# Fitting a minibinder to a Pedobacter response regulator

The site poses a problem of mixed chemistry. Its helices expose aromatic and aliphatic side chains right beside a series of glutamates, with a proline-bearing loop nearby, so a binder has to cover a greasy patch while accommodating the charges around it. The target is a response regulator from Pedobacter, possibly just one domain of it, and the binder is a 70-residue minibinder. Every structure and binding effect described here comes from computation, not experiment.

Target sequence: MRKEIFLIDDDEYSLFINREIIAEHTDLPIKCFNSGIRGLEYLQSEQSVEQVLLFLDLNMPQMNGWEVLEAISSLDTKTGIQVYILSSSVDIKDQLRAQDHNLVKEYILKPLESEVAKNILT

Starting binder: MSFLKTLIRIAKKALKEAKKASKSGKPYITFSGKVYDASDYIKFLTDAFEYYVFKYFSKDVREELLKLLQ

Folding the sequences together gives this model.
């Protein structure tokens, strides 16, 4: 089974730090996208990946994390996608919205703690 | 405190690797496809850790962490 980890976040510092933390706990391939559009384009074009763990930021320009999540729900793909929201938002409305979404496994407040990454990936 | 230990570990590893790459003259390429020479990459790392240090830690902790990047 080909399983990969995707990070979507427009902040290059967040991409770097979160990638390094995640890489400490897994040998799975990790792909980073600095926009929701680029992440979606890859998911639509790439058919060899069977499972994706997606770490998804909410607050992004052009296409925010909620719009990415909606687009993923409509994708014509066989890829199994599990979403971990990784966001600075403490708004309870965002947390409740995430709880109601069938693709979302967890709402993680930034910063990503190494122990949280370990628990997800092991 | 757990995130502080994680930041220190990542900072030390990344800076050691960047300084080694600087001595060898090899460019560093991120997974996002961006190409850095070693000095640009050291600046990127410094800026990234300063961002996190200022966002999450007190002045005294920030000063100690920034010394580790020297």

In the starting model, the binder's first helix lies against target Phe16, Ile17, Glu20, Ile21 and Glu24. Its second helix covers target Tyr13, Phe16 and Ile17, largely with aromatic rings, and both helices reach target Pro111. All substitutions are in the binder, and each variant is made from, and compared with, the best design so far.

## 1. Ile10Phe

The predicted verdict on Ile10Phe is an impaired binder. In the first helix, Ile10 nestles among target Phe16, Glu20 and Ile21. With phenylalanine there, the binder cannot be placed reliably. The ring is still hydrophobic, so the likely difficulty is its size and shape. Ile10 stays.

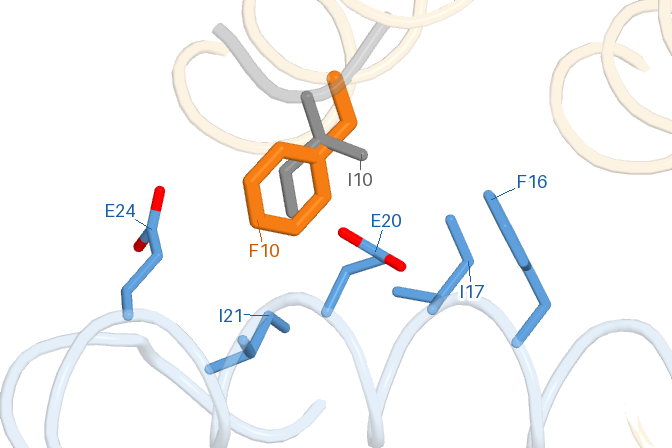
Ile10Phe near target Phe16, Ile17, Glu20 and Ile21, with the old side chain in gray, the new one in orange and target residues in blue. Each close-up shows one of several predicted models, with close polar atoms joined by dashes; some don't hold up in repeat predictions, and the text doesn't count them.

## 2. Ile10His

For complex formation, Ile10His brings a large predicted loss. Again no dependable arrangement emerges. Histidine puts a ring where isoleucine fitted against target Phe16 and Ile21, and adds polar nitrogens that would be costly to bury, which may explain why it fares worse than phenylalanine.

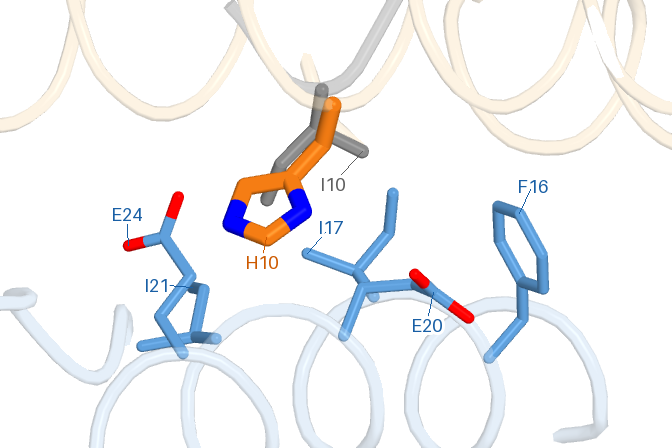
Ile10His among target Phe16, Ile17, Glu20 and Ile21.

## 3. Lys34Arg

Lys34Arg makes essentially no difference to predicted binding. Lys34, on the binder's second strand, forms a salt bridge with target Glu12, whereas arginine keeps the charge but only grazes that residue. The bridge apparently contributes little. The starting design is retained.

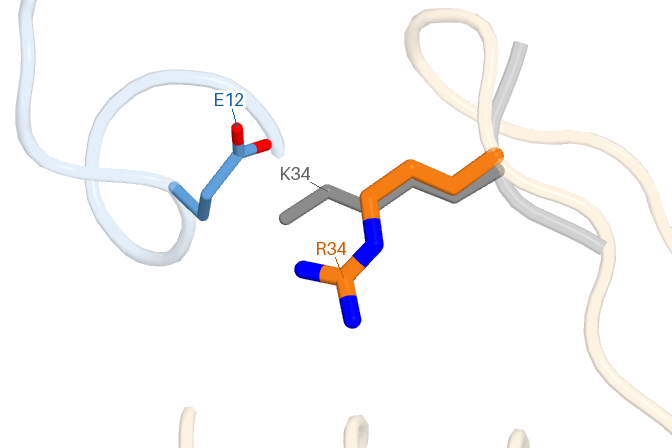
Lys34Arg beside target Glu12.

## 4. Phe3Ser, Thr6Glu and Lys34Phe

When Phe3Ser, Thr6Glu and Lys34Phe are introduced together, predicted binding declines sharply. Previously Phe3 rested on target Pro111, Thr6 met target Ile21 and Ser114, and Lys34 paired with target Glu12. The variant has no trustworthy docked structure. Removing a ring from the proline and bringing a carboxylate toward an acidic surface are both plausible costs, but the effects cannot be separated.

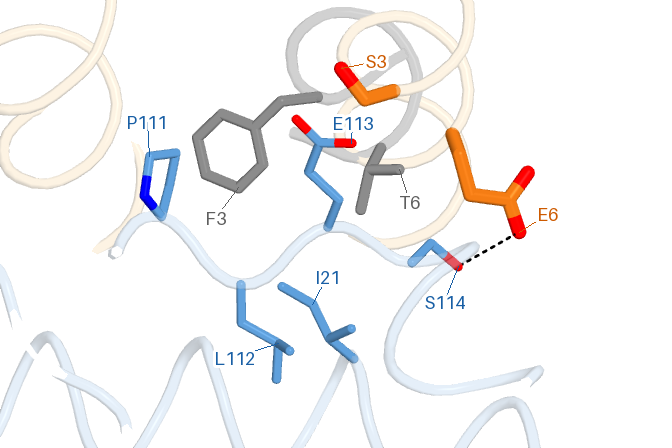
Phe3Ser and Thr6Glu near target Ile21, Pro111, Glu113 and Ser114.

## 5. Thr6Leu, Phe44Met and Tyr52Leu

The variant with Thr6Leu, Phe44Met and Tyr52Leu is predicted to bind far more weakly than the best design so far. It gives up two rings on the second helix: Phe44, against target Glu12, Tyr13 and Phe16, and Tyr52, against target Tyr13 and Ile17. Its position on the target becomes uncertain. Aliphatic chains may replace those flat surfaces poorly, though the larger residue beside target Ile21 could also contribute.

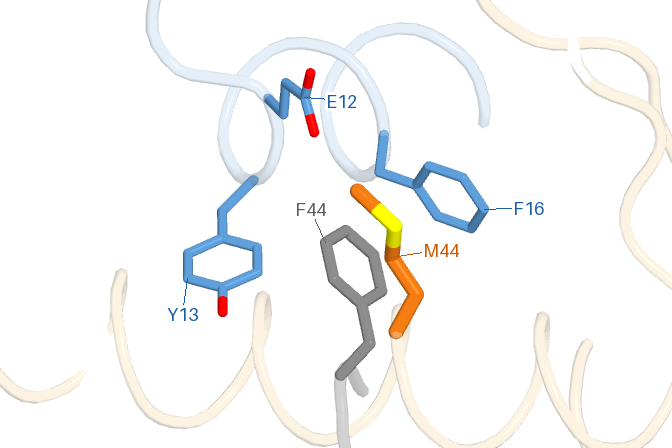
Phe44Met beside target Glu12, Tyr13 and Phe16.

## 6. Phe44Ile

The computed effect of Phe44Ile is negative. Isoleucine keeps contact with target Phe16 but loses Glu12 and Tyr13. Elsewhere, binder Tyr41 meets target Phe16 and binder Tyr52 meets target Ser14, without making up the loss. A short, branched chain seems unable to span the patch that the ring covers. The starting design still stands.

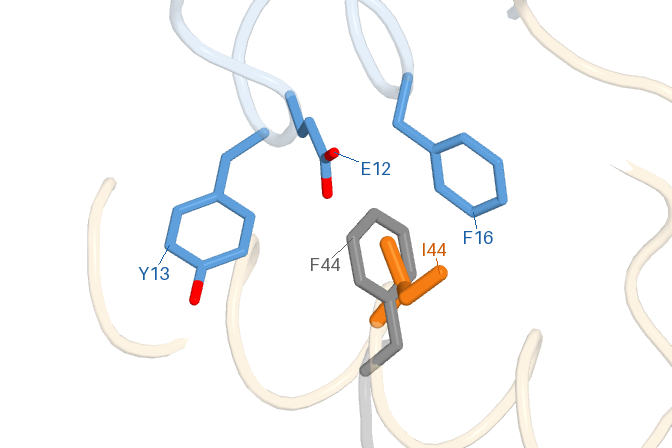
Phe44Ile with target Glu12, Tyr13 and Phe16.

## 7. Val61Glu

For Val61Glu, the predicted verdict is an improved binder. Position 61 lies in the third helix, and neither side chain makes lasting contact with the target. Binder Tyr52 gains contact with target Ser14, but it also does so in the losing Phe44Ile variant, so the contacts offer no clear explanation. Glutamate generally suits a helix better than valine and may help the fold. This becomes the best design so far.

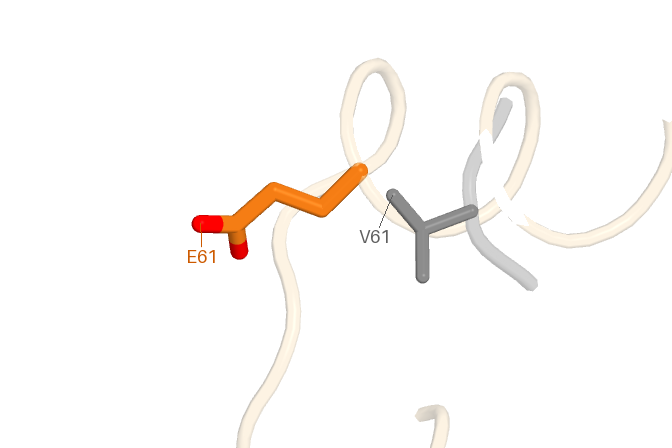
Val61Glu, with no target residue close enough to be drawn.

## 8. Phe3Leu, Ser32Glu and Ala48Leu

Together, Phe3Leu, Ser32Glu and Ala48Leu amount to a predicted loss. Leu3 still touches target Pro111, and Leu48 extends beyond target Tyr13 to Phe16 and Ile17. Binder Tyr41 gains target Phe16, while binder Asp47 leaves target Tyr13. In the binder's loop, Ser32 had hydrogen-bonded to target Glu12, but Glu32 lies against target Cys32 instead. Trading that bond for a like charge may outweigh the added packing, although no substitution is isolated. None is kept.

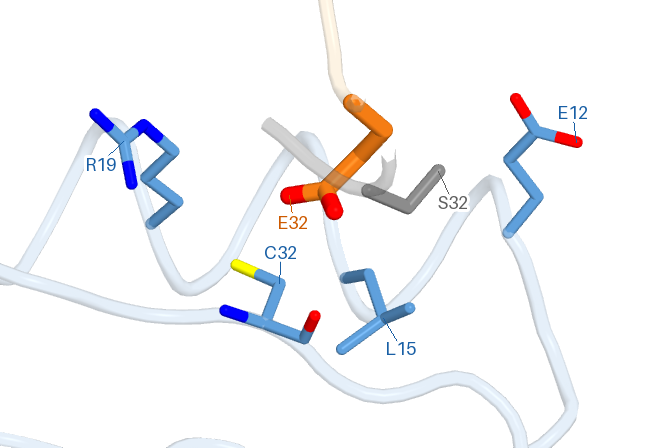
Ser32Glu near target Glu12, Leu15, Arg19 and Cys32.

## 9. Lys13Tyr

Lys13Tyr gives a much worse binder in the prediction. From the first helix, Lys13 forms a salt bridge with target Glu20. Tyrosine removes the charge and adds a rigid ring, and the complex can no longer be modelled with confidence. This acidic edge probably calls for a flexible cation, so Lys13 stays.

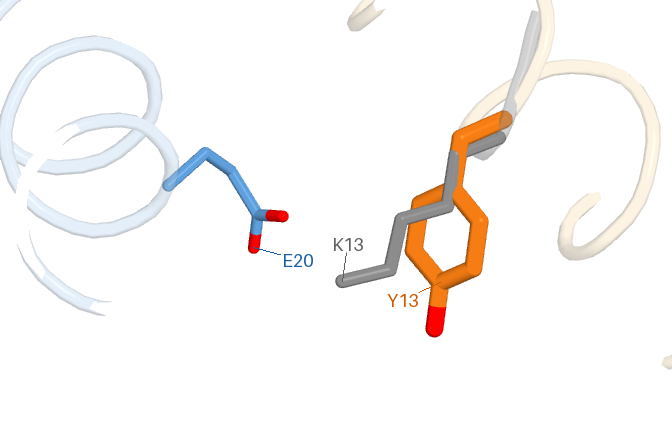
Lys13Tyr beside target Glu20.

## 10. Ala48Met

With Ala48Met introduced, predicted binding holds steady. Alanine touches only target Tyr13, while methionine also reaches Phe16. Binder Tyr52 gains a hydrogen bond to the backbone of target Tyr13 but leaves target Ser14. Binder Asp47 loses target Tyr13, and binder Tyr51 loses its hydrogen bond to target Asp11. The gains and losses appear to cancel, and the substitution is not adopted here.

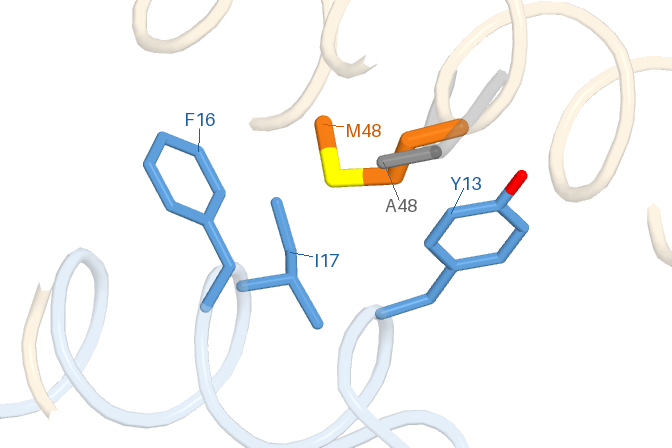
Ala48Met among target Tyr13, Phe16 and Ile17.

## 11. Ser2His, Phe44His and Tyr56Met

The combination of Ser2His, Phe44His and Tyr56Met is expected to bind far more weakly. Beforehand, Ser2 hydrogen-bonds to target Glu113, Phe44 covers target Glu12, Tyr13 and Phe16, and Tyr56 leans on target Lys110 and Pro111. Afterward, no convincing placement remains. A polar ring on the aromatic patch is a reasonable suspect, but two other contacts are disturbed at the same time.

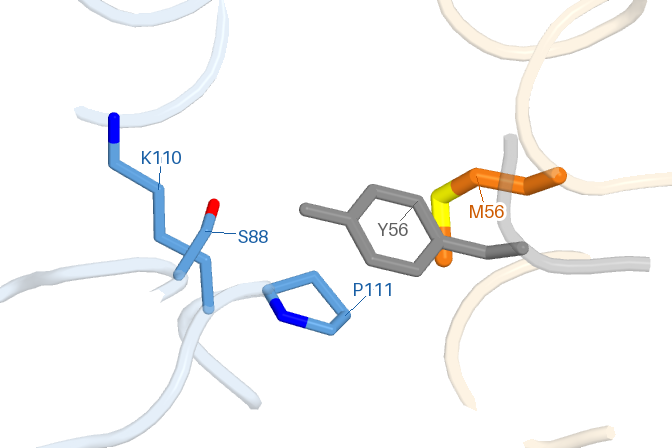
Tyr56Met near target Ser88, Lys110 and Pro111.

## 12. Arg9Leu and Phe44Met

The predicted effect of Arg9Leu with Phe44Met is strongly negative, and the binding geometry is left unresolved. Leucine cannot replace Arg9's salt bridge to target Glu24, and methionine removes the ring from target Tyr13 and Phe16. Phe44Met has now appeared in two large losses, though never alone, so its own cost is unknown.

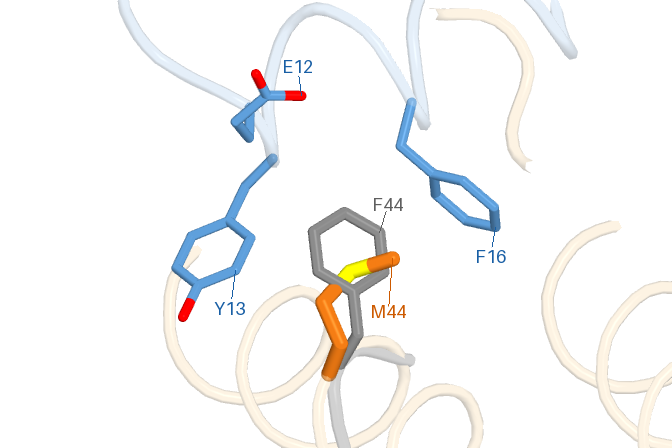
Phe44Met near target Glu12, Tyr13 and Phe16.

## 13. Phe44Leu

Phe44Leu is judged an impaired binder by the computation. Leucine retains target Tyr13 and Phe16 but loses Glu12. Binder Tyr41 gains target Phe16 and a hydrogen bond to Glu20, and binder Ala48 reaches target Ile17. Against that, binder Lys13 loses its bridge to target Glu20, and binder Ser32 its bond to target Glu12. As with isoleucine, hydrophobicity alone seems insufficient, and Phe44 stays.

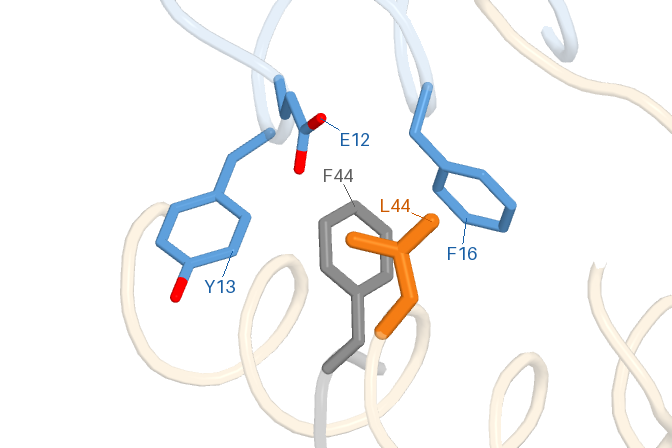
Phe44Leu with target Glu12, Tyr13 and Phe16.

## 14. Lys13Ala, Ala48Gly and Tyr52Phe

Combining Lys13Ala, Ala48Gly and Tyr52Phe leads to a large predicted loss, with no reliable model of the complex. Each removes something: the charge paired with target Glu20, the methyl against target Tyr13, and the hydroxyl of a tyrosine that hydrogen-bonds to target Ser14. Glycine may also loosen the second helix. The result is consistent with a need for charge at binder position 13, without isolating it.

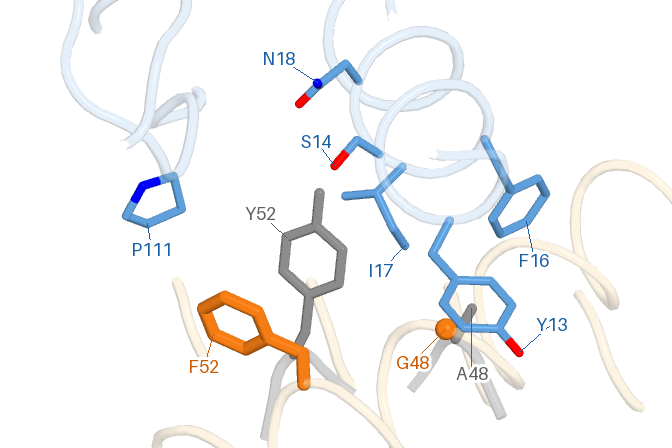
Tyr52Phe and Ala48Gly, laid onto the earlier design's pose, near target Tyr13, Ser14, Phe16 and Ile17.

## 15. Lys34Tyr and Asp47Ile

Lys34Tyr with Asp47Ile yields a worse binder as modelled. By this stage Lys34 has no persistent target contact, and tyrosine merely brushes target Glu12. Ile47 touches target Tyr13, as aspartate did. The contacts do not explain the decline, though both changes may leave hydrophobic surface exposed. The Val61Glu design remains the best so far.

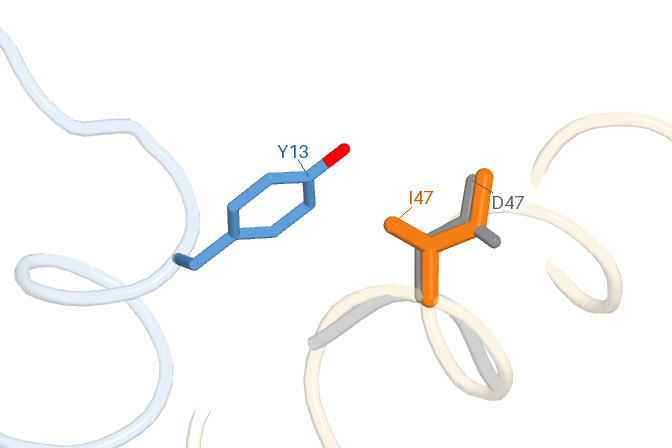
Asp47Ile beside target Tyr13.

## 16. Lys13Arg, Tyr41Phe and Ala48Met

When Lys13Arg, Tyr41Phe and Ala48Met go in together, predicted binding improves. Arg13 bridges both target Glu20 and Glu24, where lysine reached only Glu20, a role suited to its broad guanidinium group. Phe41 settles against target Phe16, which tyrosine only skimmed, and Met48 again spans target Tyr13 and Phe16. Binder Phe3 gains target Ile17, and binder Ala14 gains target Phe16.

The contacts lost with Ala48Met alone, from binder Asp47, Tyr51 and Tyr52, are lost here too. Since that substitution was neutral by itself, the gain probably needs one or both of its companions. All three are carried forward.

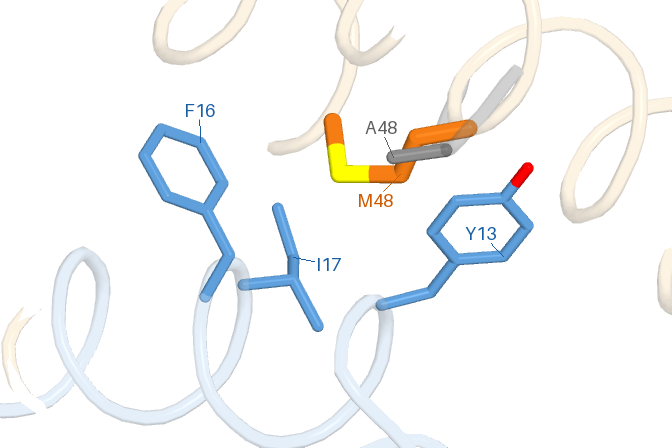
Ala48Met with target Tyr13, Phe16 and Ile17.

## 17. Lys34Gln

The Lys34Gln variant is predicted to bind about as strongly as the best design so far. Lysine and glutamine both make only glancing contact with target Glu12. Together with the arginine result, this suggests that the charge here matters little. Lys34 is retained.

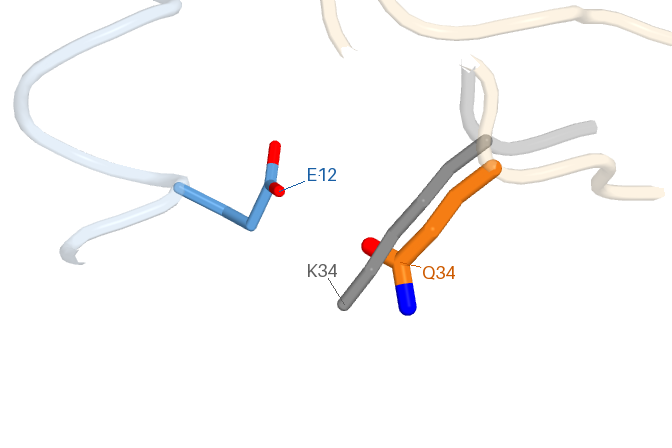
Lys34Gln beside target Glu12.

## 18. Ser58Pro

The computed effect of Ser58Pro is positive. The residue sits in the loop after the binder's second helix, and neither serine nor proline holds a contact with the target. Proline may stiffen that turn, but the interface itself supplies no explanation. The substitution joins the best design so far.

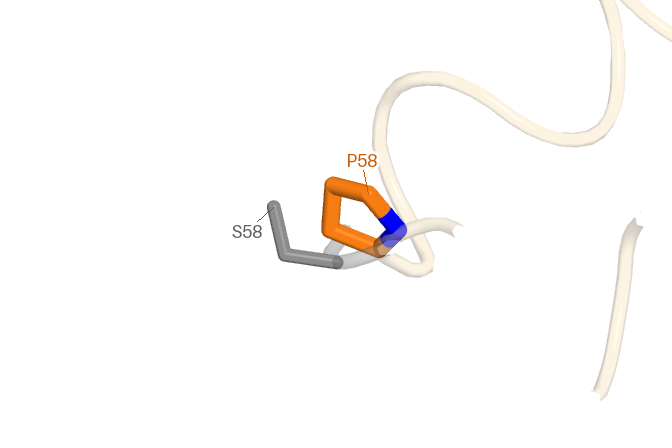
Ser58Pro, with no target residue near enough to be shown.

## 19. Ser2Ala and Phe31Gly

The predicted verdict on Ser2Ala with Phe31Gly is an improved binder. Position 2 is only lightly in contact with target Glu113, before and after. In the loop, Phe31 lay against target Leu15, Phe16, Arg19 and Cys32, whereas glycine just approaches Arg19 and Cys32. Binder Lys34 now rests against target Glu12. The loss of contact does not explain a gain. Glycine might relax the loop, or alanine might favor the first helix, and neither is tested alone. Both are kept.

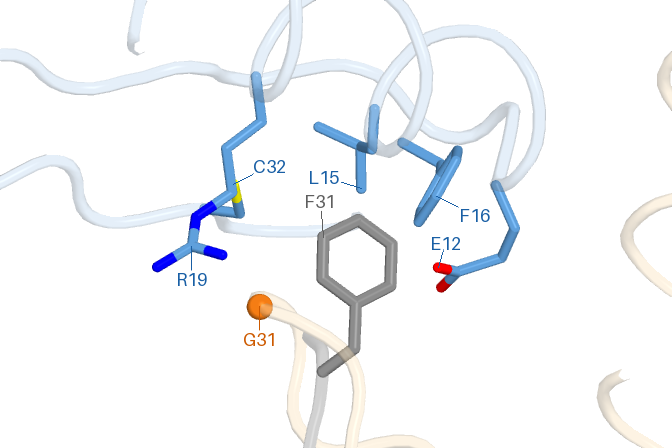
Phe31Gly near target Leu15, Phe16, Arg19 and Cys32.

## The resulting design

The best design overall carries Ser2Ala, Lys13Arg, Phe31Gly, Tyr41Phe, Ala48Met, Ser58Pro and Val61Glu. It is predicted to bind far better than the starting design, and its interface is modelled with confidence.

Final binder: MAFLKTLIRIAKRALKEAKKASKSGKPYITGSGKVYDASDFIKFLTDMFEYYVFKYFPKDEREELLKLLQ

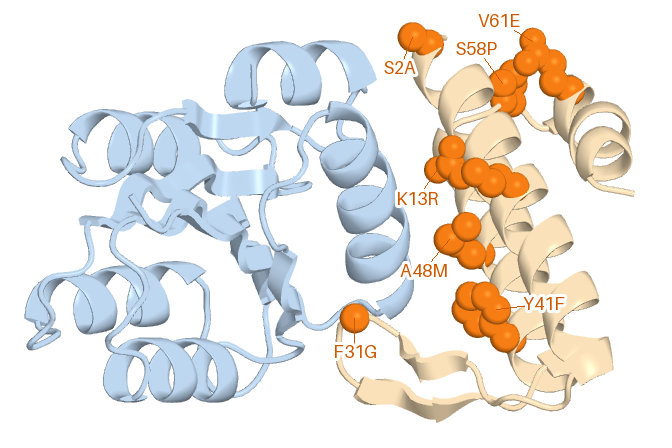
The whole final complex, with the target in pale blue, the binder in pale orange and side chains that differ from the start as orange spheres.

## What this target wants from a binder

The predictions favor a close hydrophobic cover over target Tyr13, Phe16 and Ile17. Binder Phe44 is its best-supported element, since both isoleucine and leucine do worse. Phe41, Leu45, Met48, Tyr51 and Tyr52 complete the cover, with Tyr52 also hydrogen-bonding to the backbone of target Ser14. Beside target Ile21, binder position 10 favors compact isoleucine over either ring tried. Binder Phe3 and Tyr56 rest on target Pro111, though neither was changed alone.

At the acidic edge, the predictions favor long cations: binder Arg9 facing target Glu24, and Arg13 between target Glu20 and Glu24. Near target Glu12, binder Ser32 supplies a hydrogen bond, while position 34 accepts lysine, arginine or glutamine.

The models argue against rings at binder position 10, aliphatic replacements for Phe44 and loss of the positive charge at position 13. Less directly, they discourage new carboxylates near the target's glutamates. Extra contact does not guarantee a predicted gain, and Pro58 and Glu61 suggest that residues away from the interface deserve attention too.